# Nanobody variants against Aureimonas ParE

The target is the plasmid stabilization system protein ParE from Aureimonas.

Target sequence: MRPVIFAPEAIHDIQEIHDALWERFGPLQAARSIARLLAHCEGFARFPERGRLRNDLRTGLRLVGYRRLASIAFFVDTKQVTILRVFGAGRDITSADFKRG

Starting nanobody, numbered sequentially along the chain: QVQLVESGGGVVQAGGSLRLSCAASGSSLGEVLVAWYRQAPGNVRRLVAAISFFFGHTNYEDSVRGRFTISRDNAENTVSLQMNSLKPEDTAIYYCNVDEFDRSTNTFYNSWGQGTQVTVSS

Folding the sequences together gives this model.
Amino acid sequence: MRPVIFAPEAIHDIQEIHDALWERFGPLQAARSIARLLAHCEGFARFPERGRLRNDLRTGLRLVGYRRLASIAFFVDTKQVTILRVFGAGRDITSADFKRG
Amino acid sequence: QVQLVESGGGVVQAGGSLRLSCAASGSSLGEVLVAWYRQAPGNVRRLVAAISFFFGHTNYEDSVRGRFTISRDNAENTVSLQMNSLKPEDTAIYYCNVDEFDRSTNTFYNSWGQGTQVTVSS
């Protein structure tokens, strides 16, 4: 079982989703939605080879959707699962989103 | 599920300060949000400040922004509300509220404290 590590950019992405949910639905719904999202990401430790490979965006990248709330972009290697980005629903994802990596 | 005890309420002159504390005990699950609410006489209970456990993100009701600060002490398992520049309209019963997530059952639990009175005299 491999640890799940969040990149700083993914943490900022999740904060933006949290803030948007907070503004629209209030603090309780925002906190609960983020708790579920984080628990889902942590489950990648047991079943890391999920989602679609998107080598067209970045070699080895996987994308998986979560409840029409987010698209989770991550890598799996021998040491860990790395959550690189967590894009809000409806975001157009391109290779430019991963060039800082 | 936690049990909550508020402290730090009292009577203070306008312009003064108070620090409320919320101590959690019992079987902790996974705290996701801690908030302070207040209820003035004849009014509904309203959110004052909240702190997210995931990021330490805070938010405040507009009337208290810049005067109140919510903070968390993970070592002591307490959440505090520092209240500065108090006004008579801040007079209310202040309640601590904690939301928790039990990952084993995928269930949320919400707990309230009993409340602590804050009275600001002019």

All structures and changes in binding described here were computed, not measured.

## 1. D99->Y

In the starting design, the first baseline, binder D99 in CDR3 touched target L28 and formed a salt bridge with target R32. With tyrosine there, predicted binding was unchanged. The nanobody took a different pose, with Y99 against target Q15 and H18 and a backbone hydrogen bond to Q15, so this said little about the salt bridge's value in the original pose.

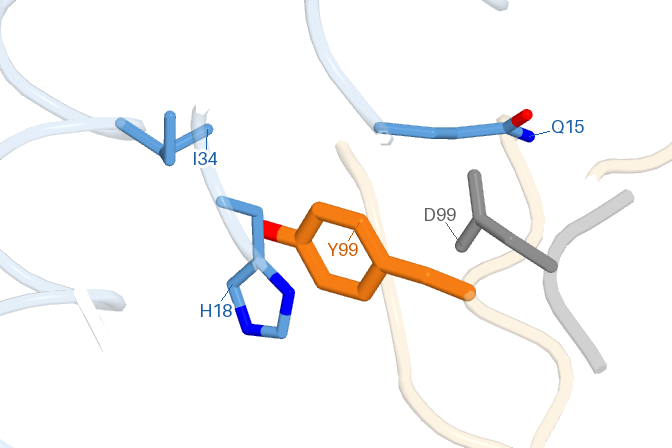
D99->Y near target Q15, H18 and I34, with the old binder laid onto the new pose, the old side chain gray, the new one orange and target residues blue. Each close-up shows one of several predicted models, with close polar atoms joined by dashes; the description keeps to bonds found in a majority of the models.

## 2. S52->H and F55->W

In CDR2, binder S52 grazed target H18, while F55 lay against target I11, I14, Q15 and I34. The pair left predicted affinity about the same. H52 rested on H18, but W55 lost I11 and binder F54 lost target A35. The larger rings seemed to trade one contact for another.

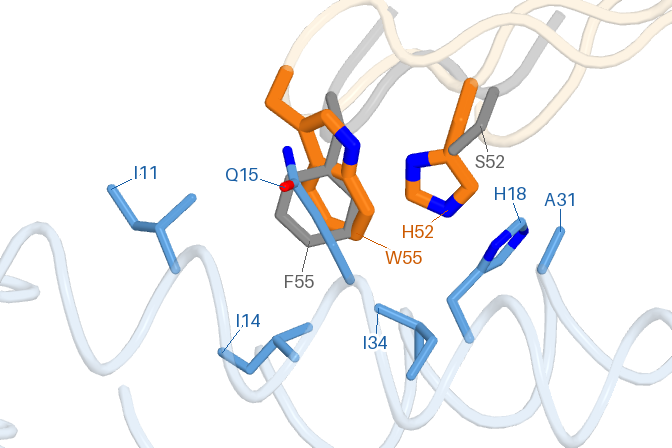
F55->W and S52->H with target I11, I14, Q15, H18, A31 and I34.

## 3. F55->I

Isoleucine replaced the binder ring that covered target I11, I14, Q15 and I34. Predicted binding was unchanged. I55 touched only Q15 and H18, while binder S52 settled against H18 and F54 exchanged target A35 for I14. These neighbors may have compensated for the smaller side chain.

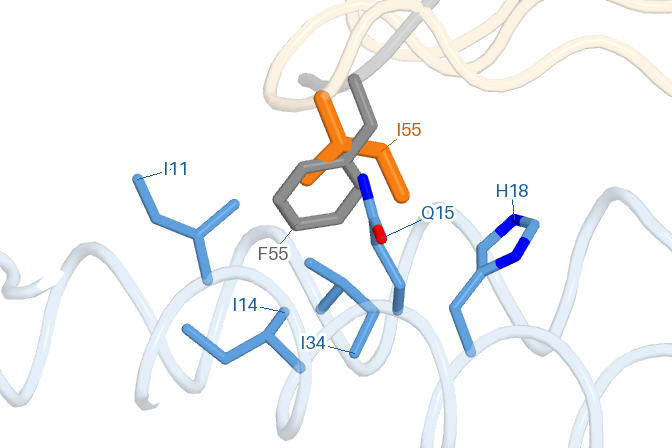
F55->I with target I11, I14, Q15, H18 and I34.

## 4. V32->W

Binder V32 in CDR1 sat against target A35. Tryptophan here was expected to hurt binding, and the baseline stayed. W32 found no lasting contact with the target, although binder F101 gained target A39. The indole was probably too bulky for a spot where valine fitted close to the helix.

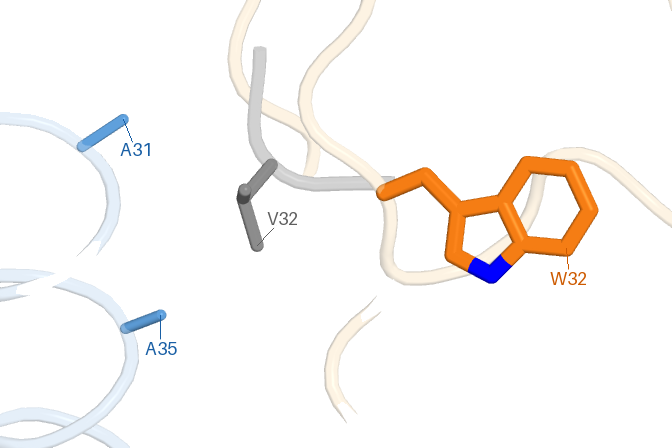
V32->W with target A31 and A35.

## 5. F55->W

This variant enlarged binder F55, beside target I11, I14, Q15 and I34, without altering S52. Predicted affinity held level. W55 kept the first three partners and lost I34, suggesting that the patch had room for a larger ring but did not reward it.

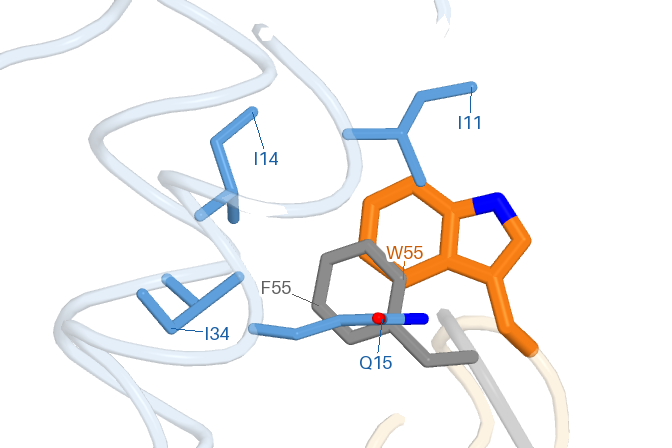
F55->W with target I11, I14, Q15 and I34.

## 6. S52->D and N106->D

Binder S52 only brushed target H18, and N106 in CDR3 had no consistent partner. Together, the two aspartates improved predicted binding, and this variant became the baseline.

D52 hydrogen-bonded to target H18 and touched W22, while D106 formed a salt bridge with target R36. Binder L33, F55 and F101 gained target L28, H18 and R36 respectively, and binder A50 lost W22. Both carboxylates faced side chains able to donate hydrogen bonds, a plausible source of the gain, but this variant could not divide the credit.

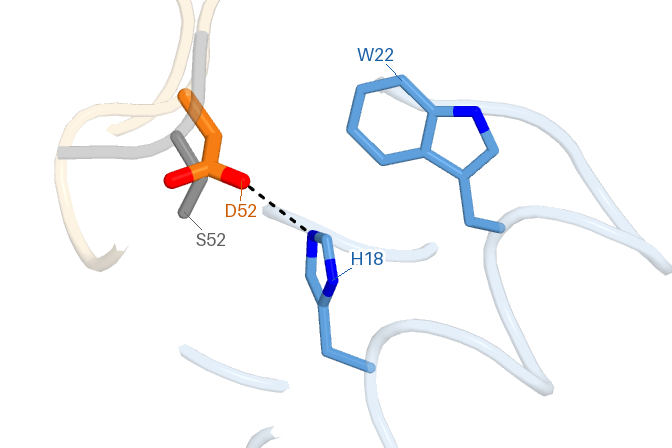
S52->D with target H18 and W22.

## 7. D99->W and R103->H

In CDR3, binder D99 touched target L28 and paired with R32, and binder R103 reached target A39 and E42. Predicted affinity decreased sharply, and the changes were dropped. W99 lay against L28 and R32 without a salt bridge, while H103 kept only A39. Removing two charges that each faced an opposite charge probably contributed, though neither change was tested alone.

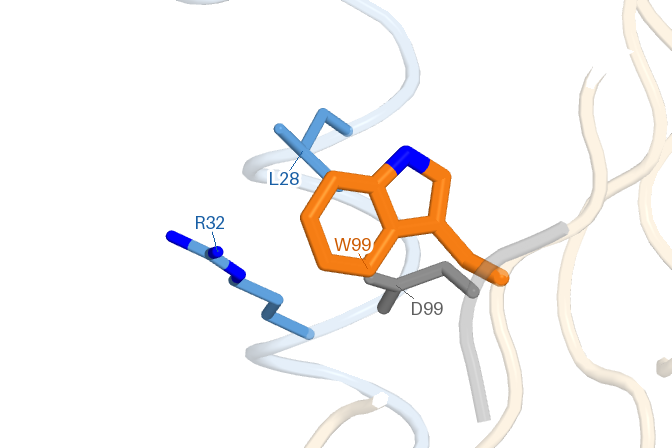
D99->W with target L28 and R32.

## 8. A50->S and F108->L

Binder A50 in CDR2 touched target P27, and F108 in CDR3 spanned target R32, A35 and R36. Predicted binding was greatly reduced, leaving the baseline in place. The complex could not be modelled reliably, so no new contacts could be assigned. Losing a flat ring against the arginines, or adding a hydroxyl beside the nonpolar proline, might have been responsible.

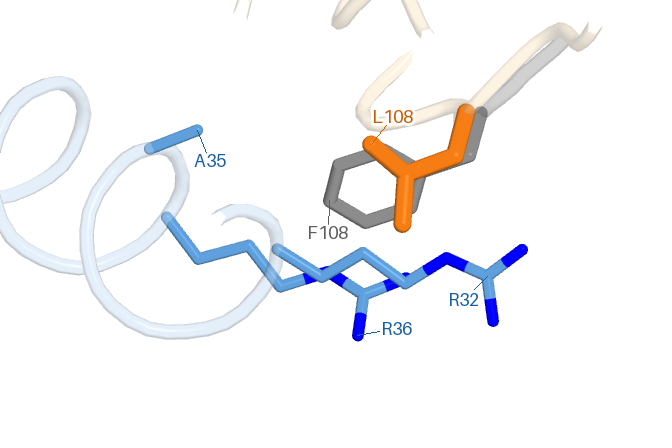
F108->L with target R32, A35 and R36.

## 9. F55->I

Isoleucine was tried again on the baseline carrying D52 and D106, where binder F55 touched target I14, Q15 and H18. Predicted binding was unchanged. I55 retained only Q15, binder F54 moved from target A35 to I14, and binder V32 lost target A31. An aromatic ring appeared dispensable at position 55.

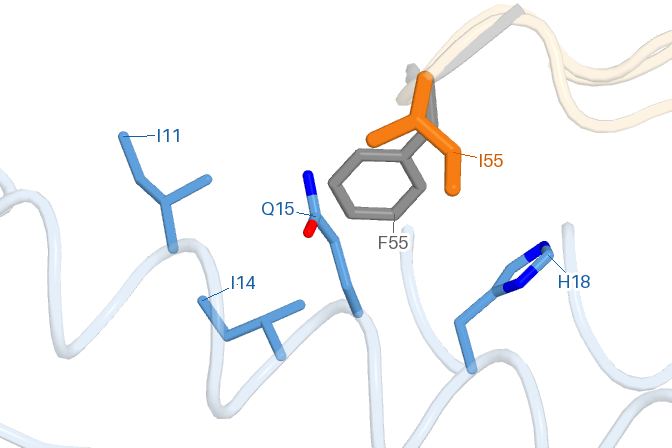
F55->I with target I11, I14, Q15 and H18.

## 10. H57->K

Binder H57 in CDR2 lay against target H18 and W22 and hydrogen-bonded to target D19. Lysine increased predicted affinity and joined D52 and D106 in the baseline.

K57 kept both ring contacts and formed a salt bridge with D19. Lysine likely suited the site because its methylene chain could lie along the rings while its amine, more reliably charged than histidine, met the carboxylate. Elsewhere, binder V32 gained target R32, and binder N59 gained target P27 as A50 lost it.

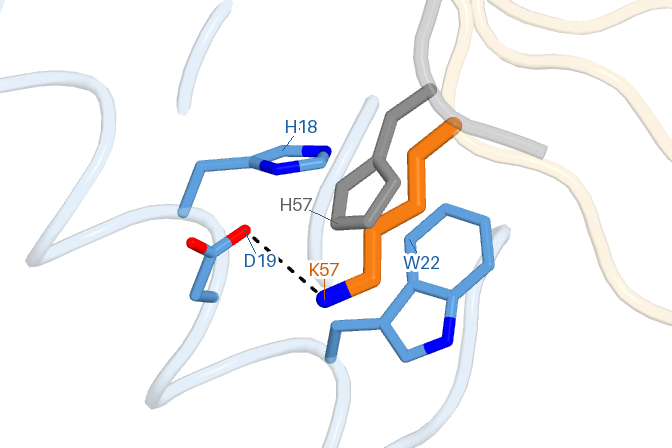
H57->K with target H18, D19 and W22.

## 11. N110->S

Binder N110 in CDR3 made no persistent contact with the target. Serine made no appreciable difference to predicted binding. It also stayed clear of the target, as might be expected when one small polar residue replaces another outside the interface.

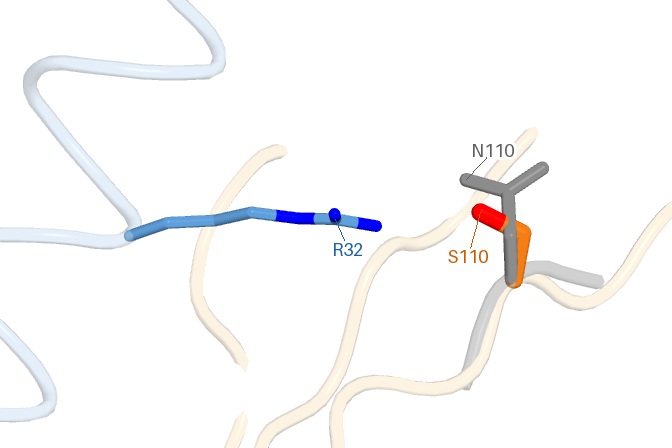
N110->S with target R32.

## 12. E31->L

Binder E31 in CDR1 had no regular partner on the target. With leucine, predicted affinity was about the same. L31 found no partner either, so its hydrophobic surface apparently went unused, although binder A50 regained target P27 and F54 picked up target A31.

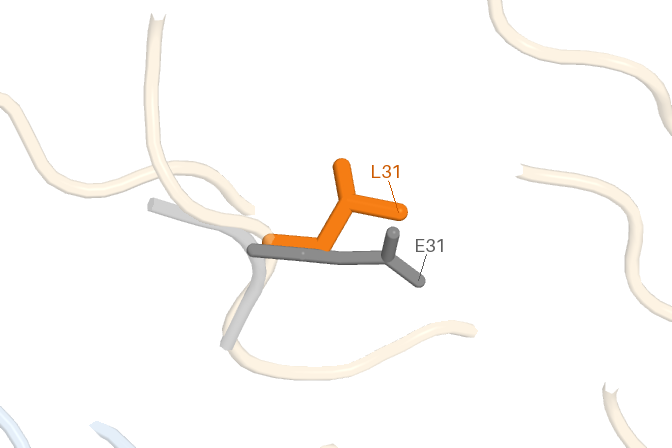
E31->L, with no target residue close enough to be drawn.

## 13. D106->S

Binder D106 held target R36 through a salt bridge and a backbone hydrogen bond. Predicted binding was unchanged by serine. S106 lost both interactions, while binder F54 gained target A31. The salt bridge thus seemed dispensable in this baseline, hinting that D52 mattered more in variant 6, though D52 was never introduced alone.

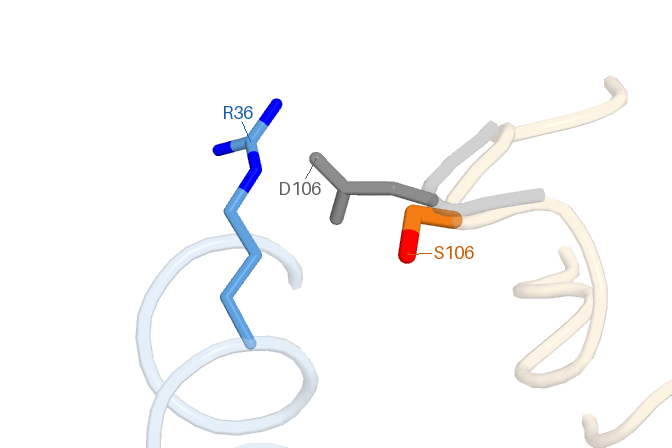
D106->S with target R36.

## 14. L33->I and F55->S

Binder L33 in CDR1 covered target P27, L28 and A31, and F55 covered target I14, Q15 and H18. This pair was expected to hurt binding severely and was not kept.

I33 retained all three partners, but S55 only skimmed H18. Binder F54 lost target A35, K57 lost H18, and V32 shifted from target R32 to A35, while D52 gained contact and a hydrogen bond with H18. Since isoleucine and tryptophan had been tolerated at 55, that position may need some hydrophobic bulk. The different branching of I33 could also have contributed.

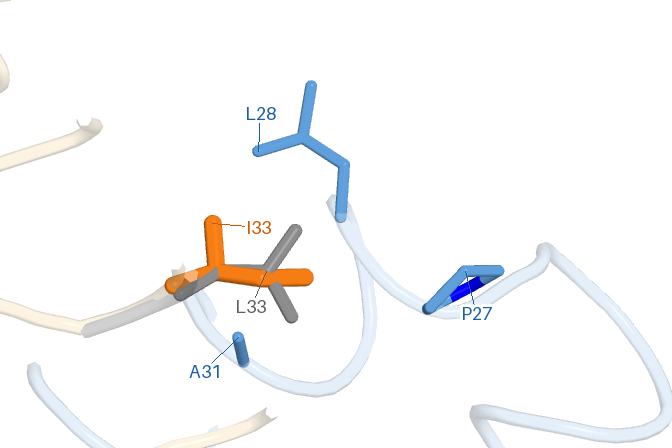
L33->I with target P27, L28 and A31.

## 15. F54->V and F101->L

Binder F54 in CDR2 touched target I34, A35 and L38, and F101 in CDR3 touched target A35, R36 and A39. Predicted affinity stayed level. V54 kept I34 and L38, and L101 kept only A35. Binder V32 gained A35, and D52 hydrogen-bonded to target H18. Smaller nonpolar side chains, perhaps aided by these adjustments, seemed sufficient here.

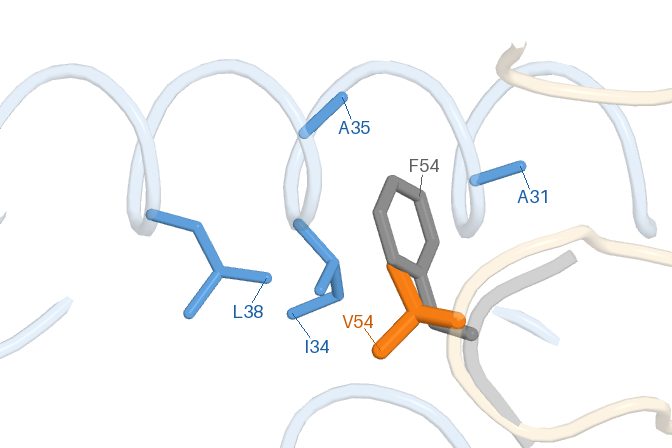
F54->V with target A31, I34, A35 and L38.

## 16. D106->W

Tryptophan replaced binder D106, which had a salt bridge and backbone hydrogen bond to target R36. Predicted binding was unchanged. W106 lay against R36 and A39, binder A50 regained target P27, and binder R103 lost target E42. With aspartate, serine and tryptophan all performing alike, the position appeared permissive.

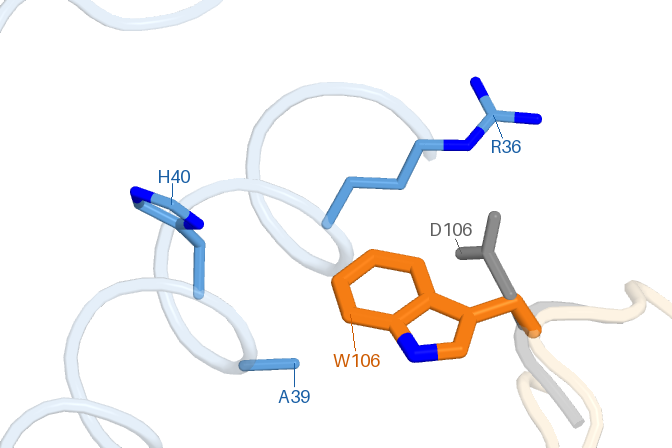
D106->W with target R36, A39 and H40.

## What the predictions favor

The best design was variant 10, carrying S52->D, H57->K and N106->D. Its predicted binding was greatly improved over the start, and its interface was modelled with moderate confidence.

Final sequence: QVQLVESGGGVVQAGGSLRLSCAASGSSLGEVLVAWYRQAPGNVRRLVAAIDFFFGKTNYEDSVRGRFTISRDNAENTVSLQMNSLKPEDTAIYYCNVDEFDRSTDTFYNSWGQGTQVTVSS

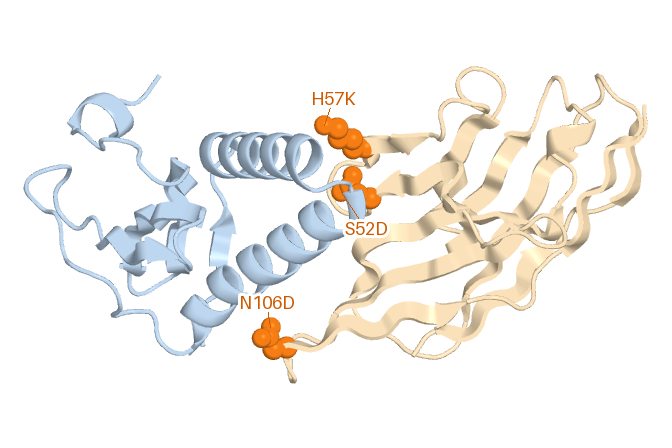
The final complex, with the target pale blue, the binder pale orange and side chains that differ from the start as orange spheres.

The predictions favored charged side chains in CDR2, facing the helical surface at target H18, D19 and W22. The clearest case was binder K57 pairing with D19. Binder D52 lay beside W22, hydrogen-bonding to H18 in only some models, and arrived together with D106, which proved replaceable.

Nonpolar side chains carried much of the remaining interface: binder L33 on target P27, L28 and A31, F55 on target I14, Q15 and H18, and F54 and F101 around target A35. Position 55 accepted isoleucine or tryptophan, and 54 and 101 could shrink together. Binder positions 31 and 110 offered no gain with the residues tried.

The predictions argued against tryptophan in place of the compact binder V32. They also favored keeping binder D99 and R103 opposite target R32 and E42, F108 across target R32, A35 and R36, and A50, L33 and a hydrophobic residue at 55. Those cautions came from paired changes, so which member of each pair mattered remained unresolved.